A nanobody against the helical face of SdhE

A binder at this site on SdhE, the FAD assembly factor of Shewanella oneidensis, has to cover hydrophobic side chains that lie among charged ones. Any charge it shields from water needs a polar partner in return. All structures and binding outcomes described here come from computation, and none has been measured.

Target sequence: MELMNIARVRWACRRGMLELDVLFQPFVDNVYQDLSDEDKVLFIRLLECEDPELFAWFMGHEVCPDPELARMVVQVRGRAAP

Starting nanobody: EVQLVESGGGLVQPGGSLTLSCAASGFSITYYIMAWYRQAPGKKRELVAFILLLGGAKYMDSVKGRFTISRDNAKNSVYLQMNSLRAEDTAVYYCAAEDVITGEDSWGQGTLVTVSS

The predicted pose of the binder on its target:
């Protein structure tokens, strides 16, 4: 079994905002390695968004205008719940 | 052959500027998170900055506002613009590439930056 090195991806998940950290940290630790190639790239694209945008999307205050990123938002939110 | 080659290091006075370059060959950097690390004598190697696939950049606290990482996928290269250099920035600077699909890391051989009056 090959373990994937994701140290920089994991760093990008550390936002310093509790509401985002509690979603991103479990996802990157437990789900990211098993994503398809396309979804790994999509997750990295999501991490490139600004914290205010991410917060608004994850809290449901706004809808992400990019359909692919919106799908990833749903995926991250669902995977972070126990 | 997968290779990362750093250049642009040298001796500079405090407050000065340098631009480091990293040219990749044998692979495309398109799906790689590109990073700069540095290692001062007797210290652990530390992550300085990295840049995501679409240009999103992260920096260690001590270089924020002074250093800028950028990538040019068409030239297969990544850069580190270093401004307002300080003595504590003296180190060998390494370029690194992380394949976001496999997690494999590739490393350059390093370029020396010396900040001294």
């Amino acid at each position: 079994m090959e373990l994937m090195n994701i140290a920089r991806v994991r760093w990008a998940c550390r936002r310093g905002m509790l509401e985002l950290d509690v979603l991103f940290q479990p996802f990157v630790d437990n789900v990211y390695q098993d994503l398809s190639d396309e979804d790994k790239v999509l997750f990295i694209r999501l991490l490139e968004c600004e914290d205010p945008e991410l917060f608004a999307w994850f809290m449901g205050h706004e809808v992400c205008p990019d359909p692919e990123l919106a799908r990833m938002v749903v995926q991250v939110r669902g995977r972070a719940a126990p | 052959e997968v290779q990362l080659v750093e250049s642009g290091g040298g001796l500079v006075q405090p407050g000065g500027s340098l631009t480091l370059s990293c040219a990749a060959s044998g692979f495309s950097i398109t799906y790689y998170i590109m990073a700069w690390y540095r290692q001062a004598p007797g210290k652990k190697r530390e992550l300085v900055a990295f840049i995501l696939l679409l240009g999103g950049a992260k920096y260690m606290d001590s270089v924020k506002g002074r250093f800028t990482i950028s990538r040019d996928n068409a030239k297969n290269s990544v850069y580190l613009q270093m401004n307002s250099l300080r003595a504590e920035d003296t180190a060998v600077y390494y370029c690194a590439a992380e394949d976001v699909i496999t997690g494999e890391d590739s490393w350059g051989q390093g370029t020396l930056v010396t900040v001294s009056s």

Numbering runs sequentially along each chain, with no antibody scheme, and substitutions are always in the binder. Initially, the binder's CDR2 loop surrounds target Glu48, its CDR1 touches target Arg8 and Val41, and its CDR3 reaches target Asn5, Arg8, Tyr32 and Asp37. Each candidate is made from the baseline, the best design so far.

The first candidate, p.Glu98Val, replaces a CDR3 glutamate that lies against target Arg8 and forms a salt bridge with it. Once it is made, the binder is predicted to grip more loosely than the baseline does. No reliable bound arrangement emerges, plausibly because valine cannot balance the arginine's charge.

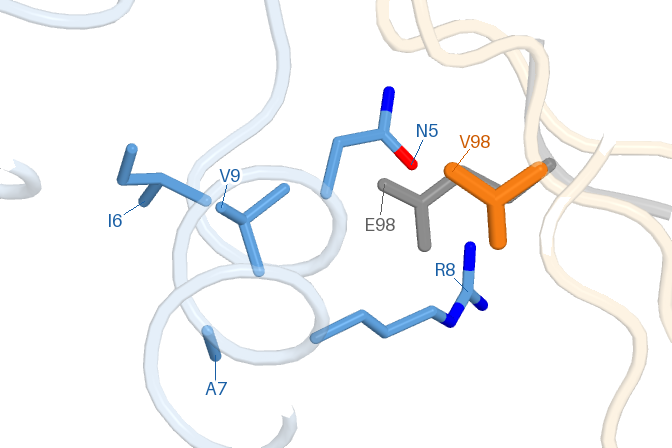
The p.Glu98Val site with target Asn5 to Val9, showing the old side chain in gray, the new in orange and target residues in blue. Only one of the repeated predictions is pictured each time, with dashes for its possible hydrogen bonds; the text follows the consensus of the predictions, so the two can differ.

In CDR2, p.Leu54His changes a leucine that touches target Glu48 and hydrogen-bonds to it through the backbone. The substitution makes predicted binding little different, and the baseline stands. Histidine adds a hydrogen bond to target Glu48 and contact with Arg45, while binder Phe50 leaves target Ala12. The cost of desolvating a polar ring may offset the gains.

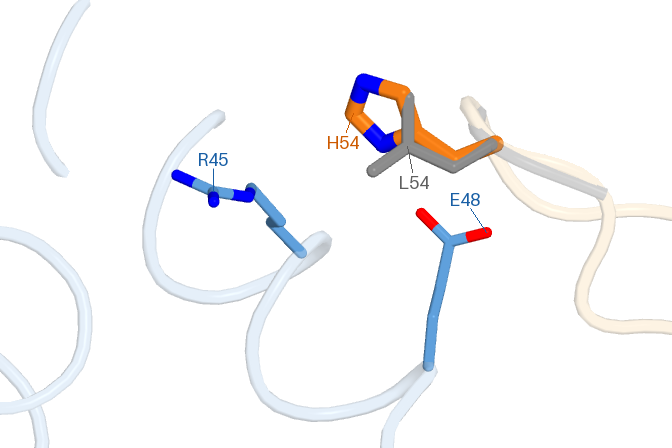
The p.Leu54His site with target Arg45 and Glu48.

The pair p.Leu53Phe + p.Thr102Ser alters a CDR2 leucine that rests on target Ile44 and bonds to Glu48 through its backbone, and a CDR3 threonine that grazes target Met4. With both, computed affinity falls. The complex is poorly defined; the ring may crowd the helix, but neither substitution is tested alone.

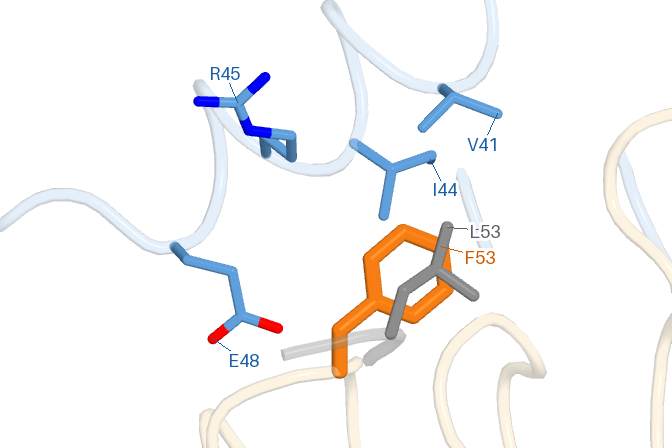
The p.Leu53Phe site with target Val41, Ile44, Arg45 and Glu48.

The substitution p.Gly56Thr adds a side chain where CDR2 offers target Glu48 only a backbone hydrogen bond. Relative to the baseline, it is expected to bind slightly better, and it is carried forward. Threonine keeps that bond, adds another and leans on the glutamate, probably satisfying the carboxylate more fully.

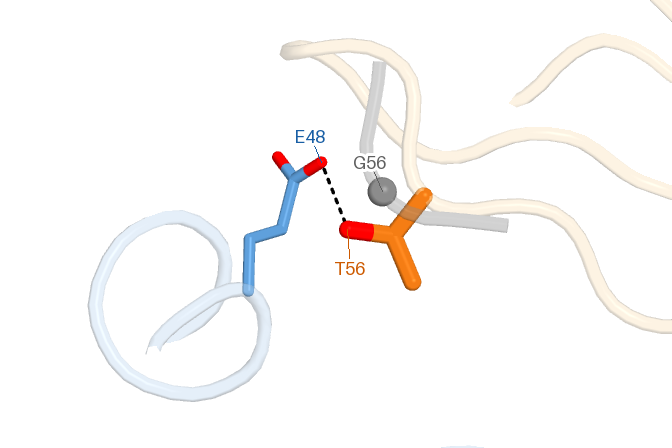
The p.Gly56Thr site with target Glu48.

Next, p.Leu54Phe replaces a leucine that now touches target Arg45 as well as Glu48. Modelled binding is slightly improved, and phenylalanine joins the baseline. The ring keeps these contacts and reaches target Val41, which may bury a little more nonpolar surface.

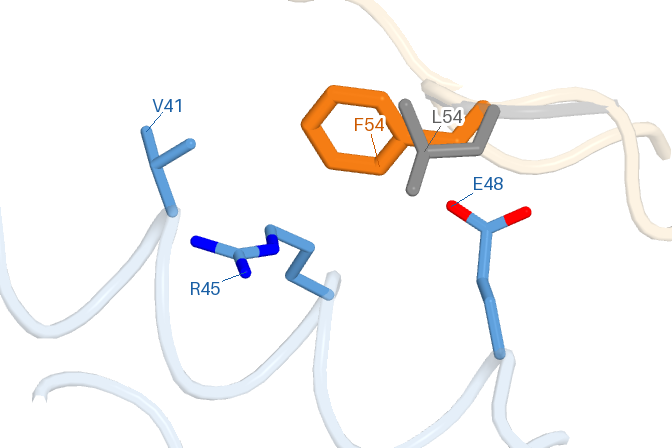
The p.Leu54Phe site with target Val41, Arg45 and Glu48.

The candidate p.Phe54Asn exchanges that ring, spanning target Val41, Arg45 and Glu48, for a short amide. Once it is made, the binder is predicted to grip far more loosely. Its placement becomes uncertain, perhaps because asparagine brings polar atoms with little surface for packing.

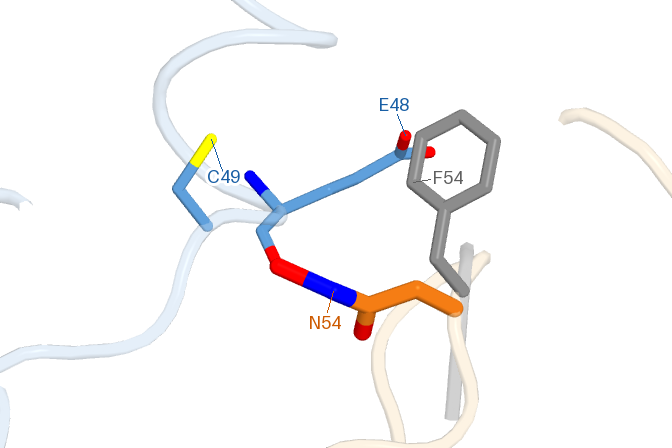
The p.Phe54Asn site with target Glu48 and Cys49, the baseline superimposed on the candidate.

Against the same target residues, p.Phe54Val substitutes a small, branched hydrocarbon. This makes computed binding about the same, and phenylalanine stays. Valine retains only target Glu48, but among other shifts, binder Leu52 and Val100 gain contact with target Ile44. Such compensation may explain why a ring is dispensable.

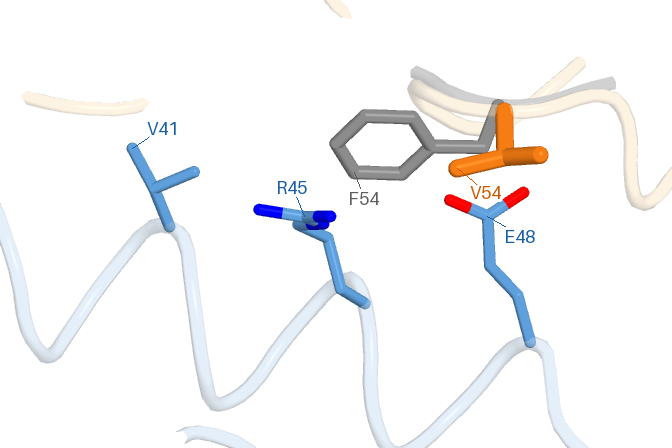
The p.Phe54Val site with target Val41, Arg45 and Glu48.

The pair p.Lys58Tyr + p.Glu98Phe removes a CDR2 lysine near the like charge of target Arg15, along with the glutamate paired with target Arg8. With these, predicted affinity falls sharply, and no dependable complex is found. Losing the salt bridge is a likely cause, as with valine, although the tyrosine's share is unknown.

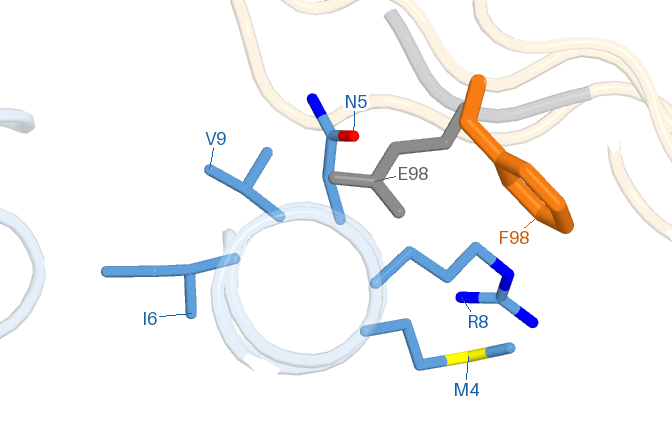
The p.Glu98Phe site with target Met4, Asn5, Ile6, Arg8 and Val9.

In CDR3, p.Ile101Val shortens a residue that touches target Asp37 and Lys40 and makes a backbone hydrogen bond to the latter. Relative to the baseline, it is expected to bind about the same, and it is not retained. Valine keeps the bond but loses packing against target Lys40, while binder Val100 meets target Ile44. The missing carbon seems to matter little.

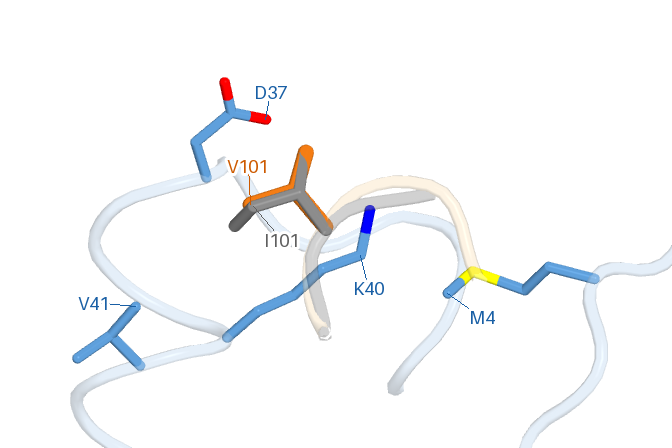
The p.Ile101Val site with target Met4, Asp37, Lys40 and Val41.

The candidate p.Ile33Asp + p.Val100Tyr changes a CDR1 isoleucine lying against target Arg8 and a CDR3 valine whose backbone bonds to target Tyr32. Modelled binding is severely impaired. The new contacts cannot be assigned with confidence; lost nonpolar packing, the bulk of tyrosine or both could be responsible.

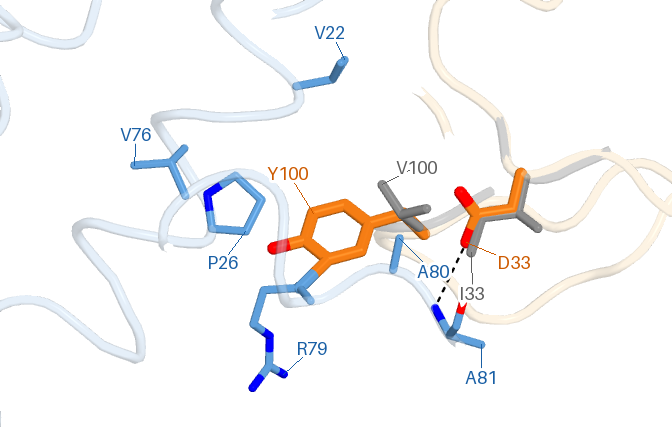
The p.Ile33Asp + p.Val100Tyr sites with target Val22, Pro26, Val76 and Arg79, the baseline superimposed on the candidate.

Within CDR3, p.Asp99Ser + p.Ile101Val replaces an aspartate with no lasting target contact and the isoleucine beside target Asp37 and Lys40. Once both are made, the binder is predicted to grip far more tightly, and both enter the baseline. Binder Ser99 forms a backbone hydrogen bond to target Asn5, and Val101 still touches target Asp37. Binder Ile33, Tyr37 and Leu52 gain packing against target Asn5, Met4 and Ile44 respectively, although losses include the salt bridge from binder Asp105 to target Arg8. Since the valine alone changes little, serine probably drives the gain, perhaps by letting the loop settle differently.

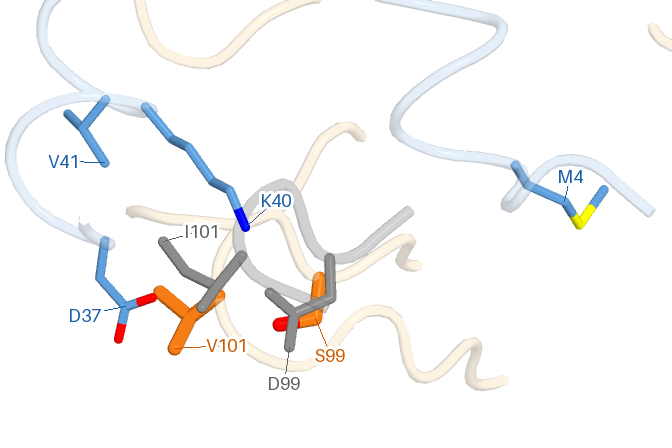
The p.Asp99Ser + p.Ile101Val sites with target Met4, Asp37, Lys40 and Val41.

In CDR1, p.Tyr32Ser removes a ring that makes no consistent contact with the target. With it, computed affinity rises, and serine is kept. Serine makes no consistent contact either. Binder Val100 gains packing against target Lys40, but the contacts do not clearly explain the result.

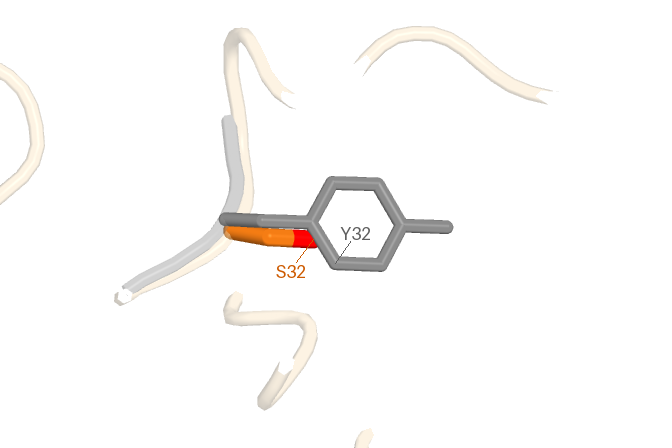
The binder's p.Tyr32Ser site, with no target residue close enough to draw.

The neighboring substitution p.Tyr31Thr replaces a ring resting on target Val41. Relative to the baseline, it is expected to bind slightly worse. Threonine only brushes that valine, apparently for lack of reach, and binder Tyr37 loses contact with target Met4.

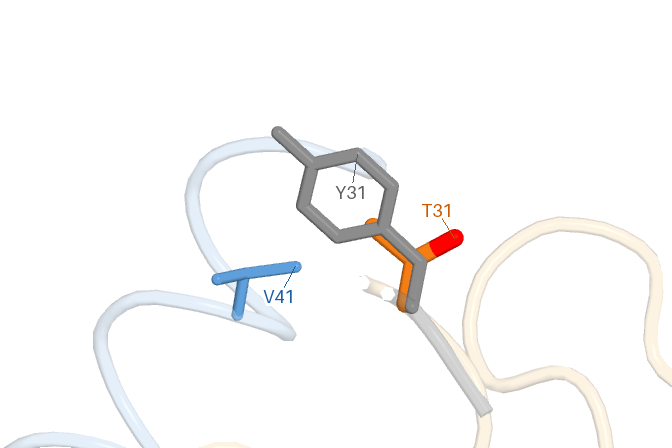
The p.Tyr31Thr site with target Val41.

The substitution p.Phe54Asn recurs on the present baseline, where the ring covers target Val41, Ile44, Arg45 and Glu48. Relative to this baseline, the candidate is predicted to bind far worse. Again no trustworthy arrangement emerges, suggesting that the small amide suits this patch poorly in either background.

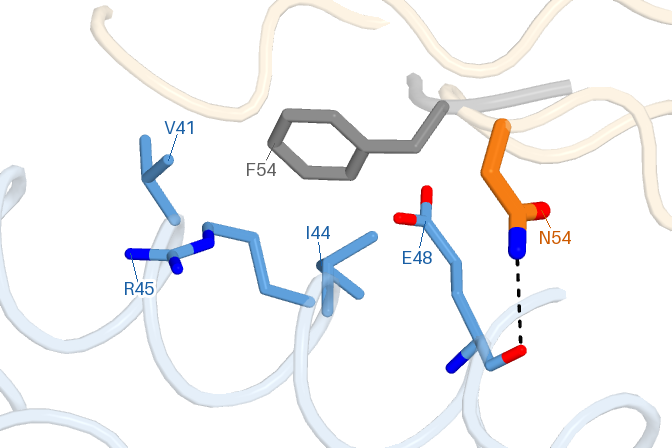
The p.Phe54Asn site with target Val41, Ile44, Arg45 and Glu48.

The candidate p.Ser99Gln lengthens the residue whose backbone bonds to target Asn5. Modelled binding is impaired, so serine stays. The bond survives, but binder Phe54 loses target Ile44 and binder Val100 loses target Lys40. Since aspartate and neutral glutamine both trail serine, small size may matter beyond the removal of charge.

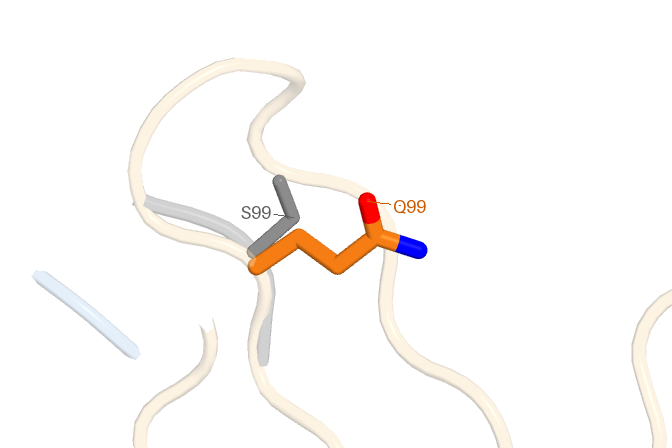
The p.Ser99Gln site, with no target residue close enough to draw.

The pair p.Phe54Leu + p.Val101Thr changes the ring over target Val41, Ile44, Arg45 and Glu48, and the valine against target Asp37. Once both are made, the binder is expected to grip about as tightly as the baseline, which stands. Leucine keeps target Arg45 and Glu48, and threonine keeps target Asp37. Among other shifts, binder Met60 replaces binder Leu47 against target Trp11, so gains and losses may roughly cancel.

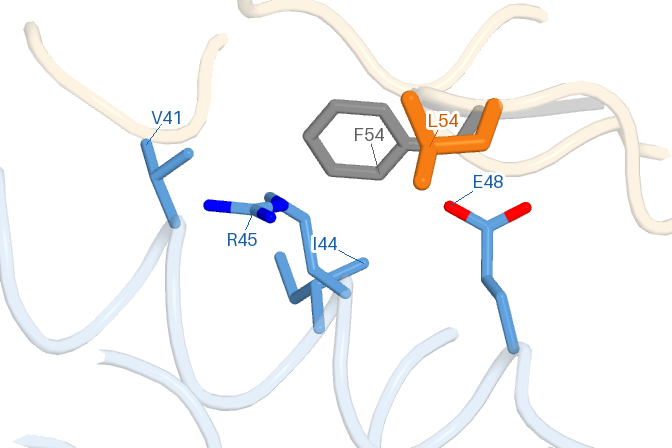
The p.Phe54Leu site with target Val41, Ile44, Arg45 and Glu48.

The best design overall carries p.Tyr32Ser + p.Leu54Phe + p.Gly56Thr + p.Asp99Ser + p.Ile101Val. It is predicted to bind far better than the starting nanobody, with a confidently modelled interface.

Final sequence: EVQLVESGGGLVQPGGSLTLSCAASGFSITYSIMAWYRQAPGKKRELVAFILLFGTAKYMDSVKGRFTISRDNAKNSVYLQMNSLRAEDTAVYYCAAESVVTGEDSWGQGTLVTVSS

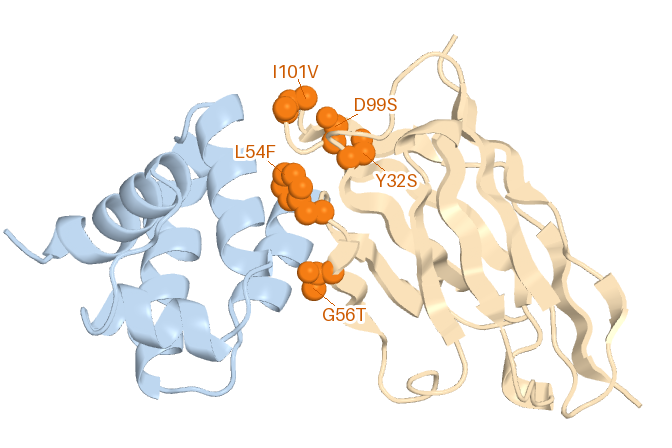
The whole final complex, with the target pale blue, the binder pale orange and side chains that differ from the start as orange spheres.

The predictions favor a binder that gives two target charges polar partners and surrounds them with packing. Target Arg8 takes a salt bridge from binder Glu98 and a hydrogen bond from binder Tyr37, with the binder's Ile33, Leu47 and Phe50 alongside. Target Glu48 takes backbone hydrogen bonds from binder residues 53 to 56, helped slightly by threonine at 56.

Elsewhere on the binder, the predictions favor a ring or hydrocarbon at 54, where phenylalanine has at most a small edge, tyrosine at 31 to reach target Val41, and serine at 32 and 99. Position 101 tolerates the beta-branched residues tried. They disfavor asparagine at 54, glutamine at 99 and loss of the acid at 98. Aspartate at 33, phenylalanine at 53 and tyrosine at 58 or 100 warrant caution, though each appears only in a pair.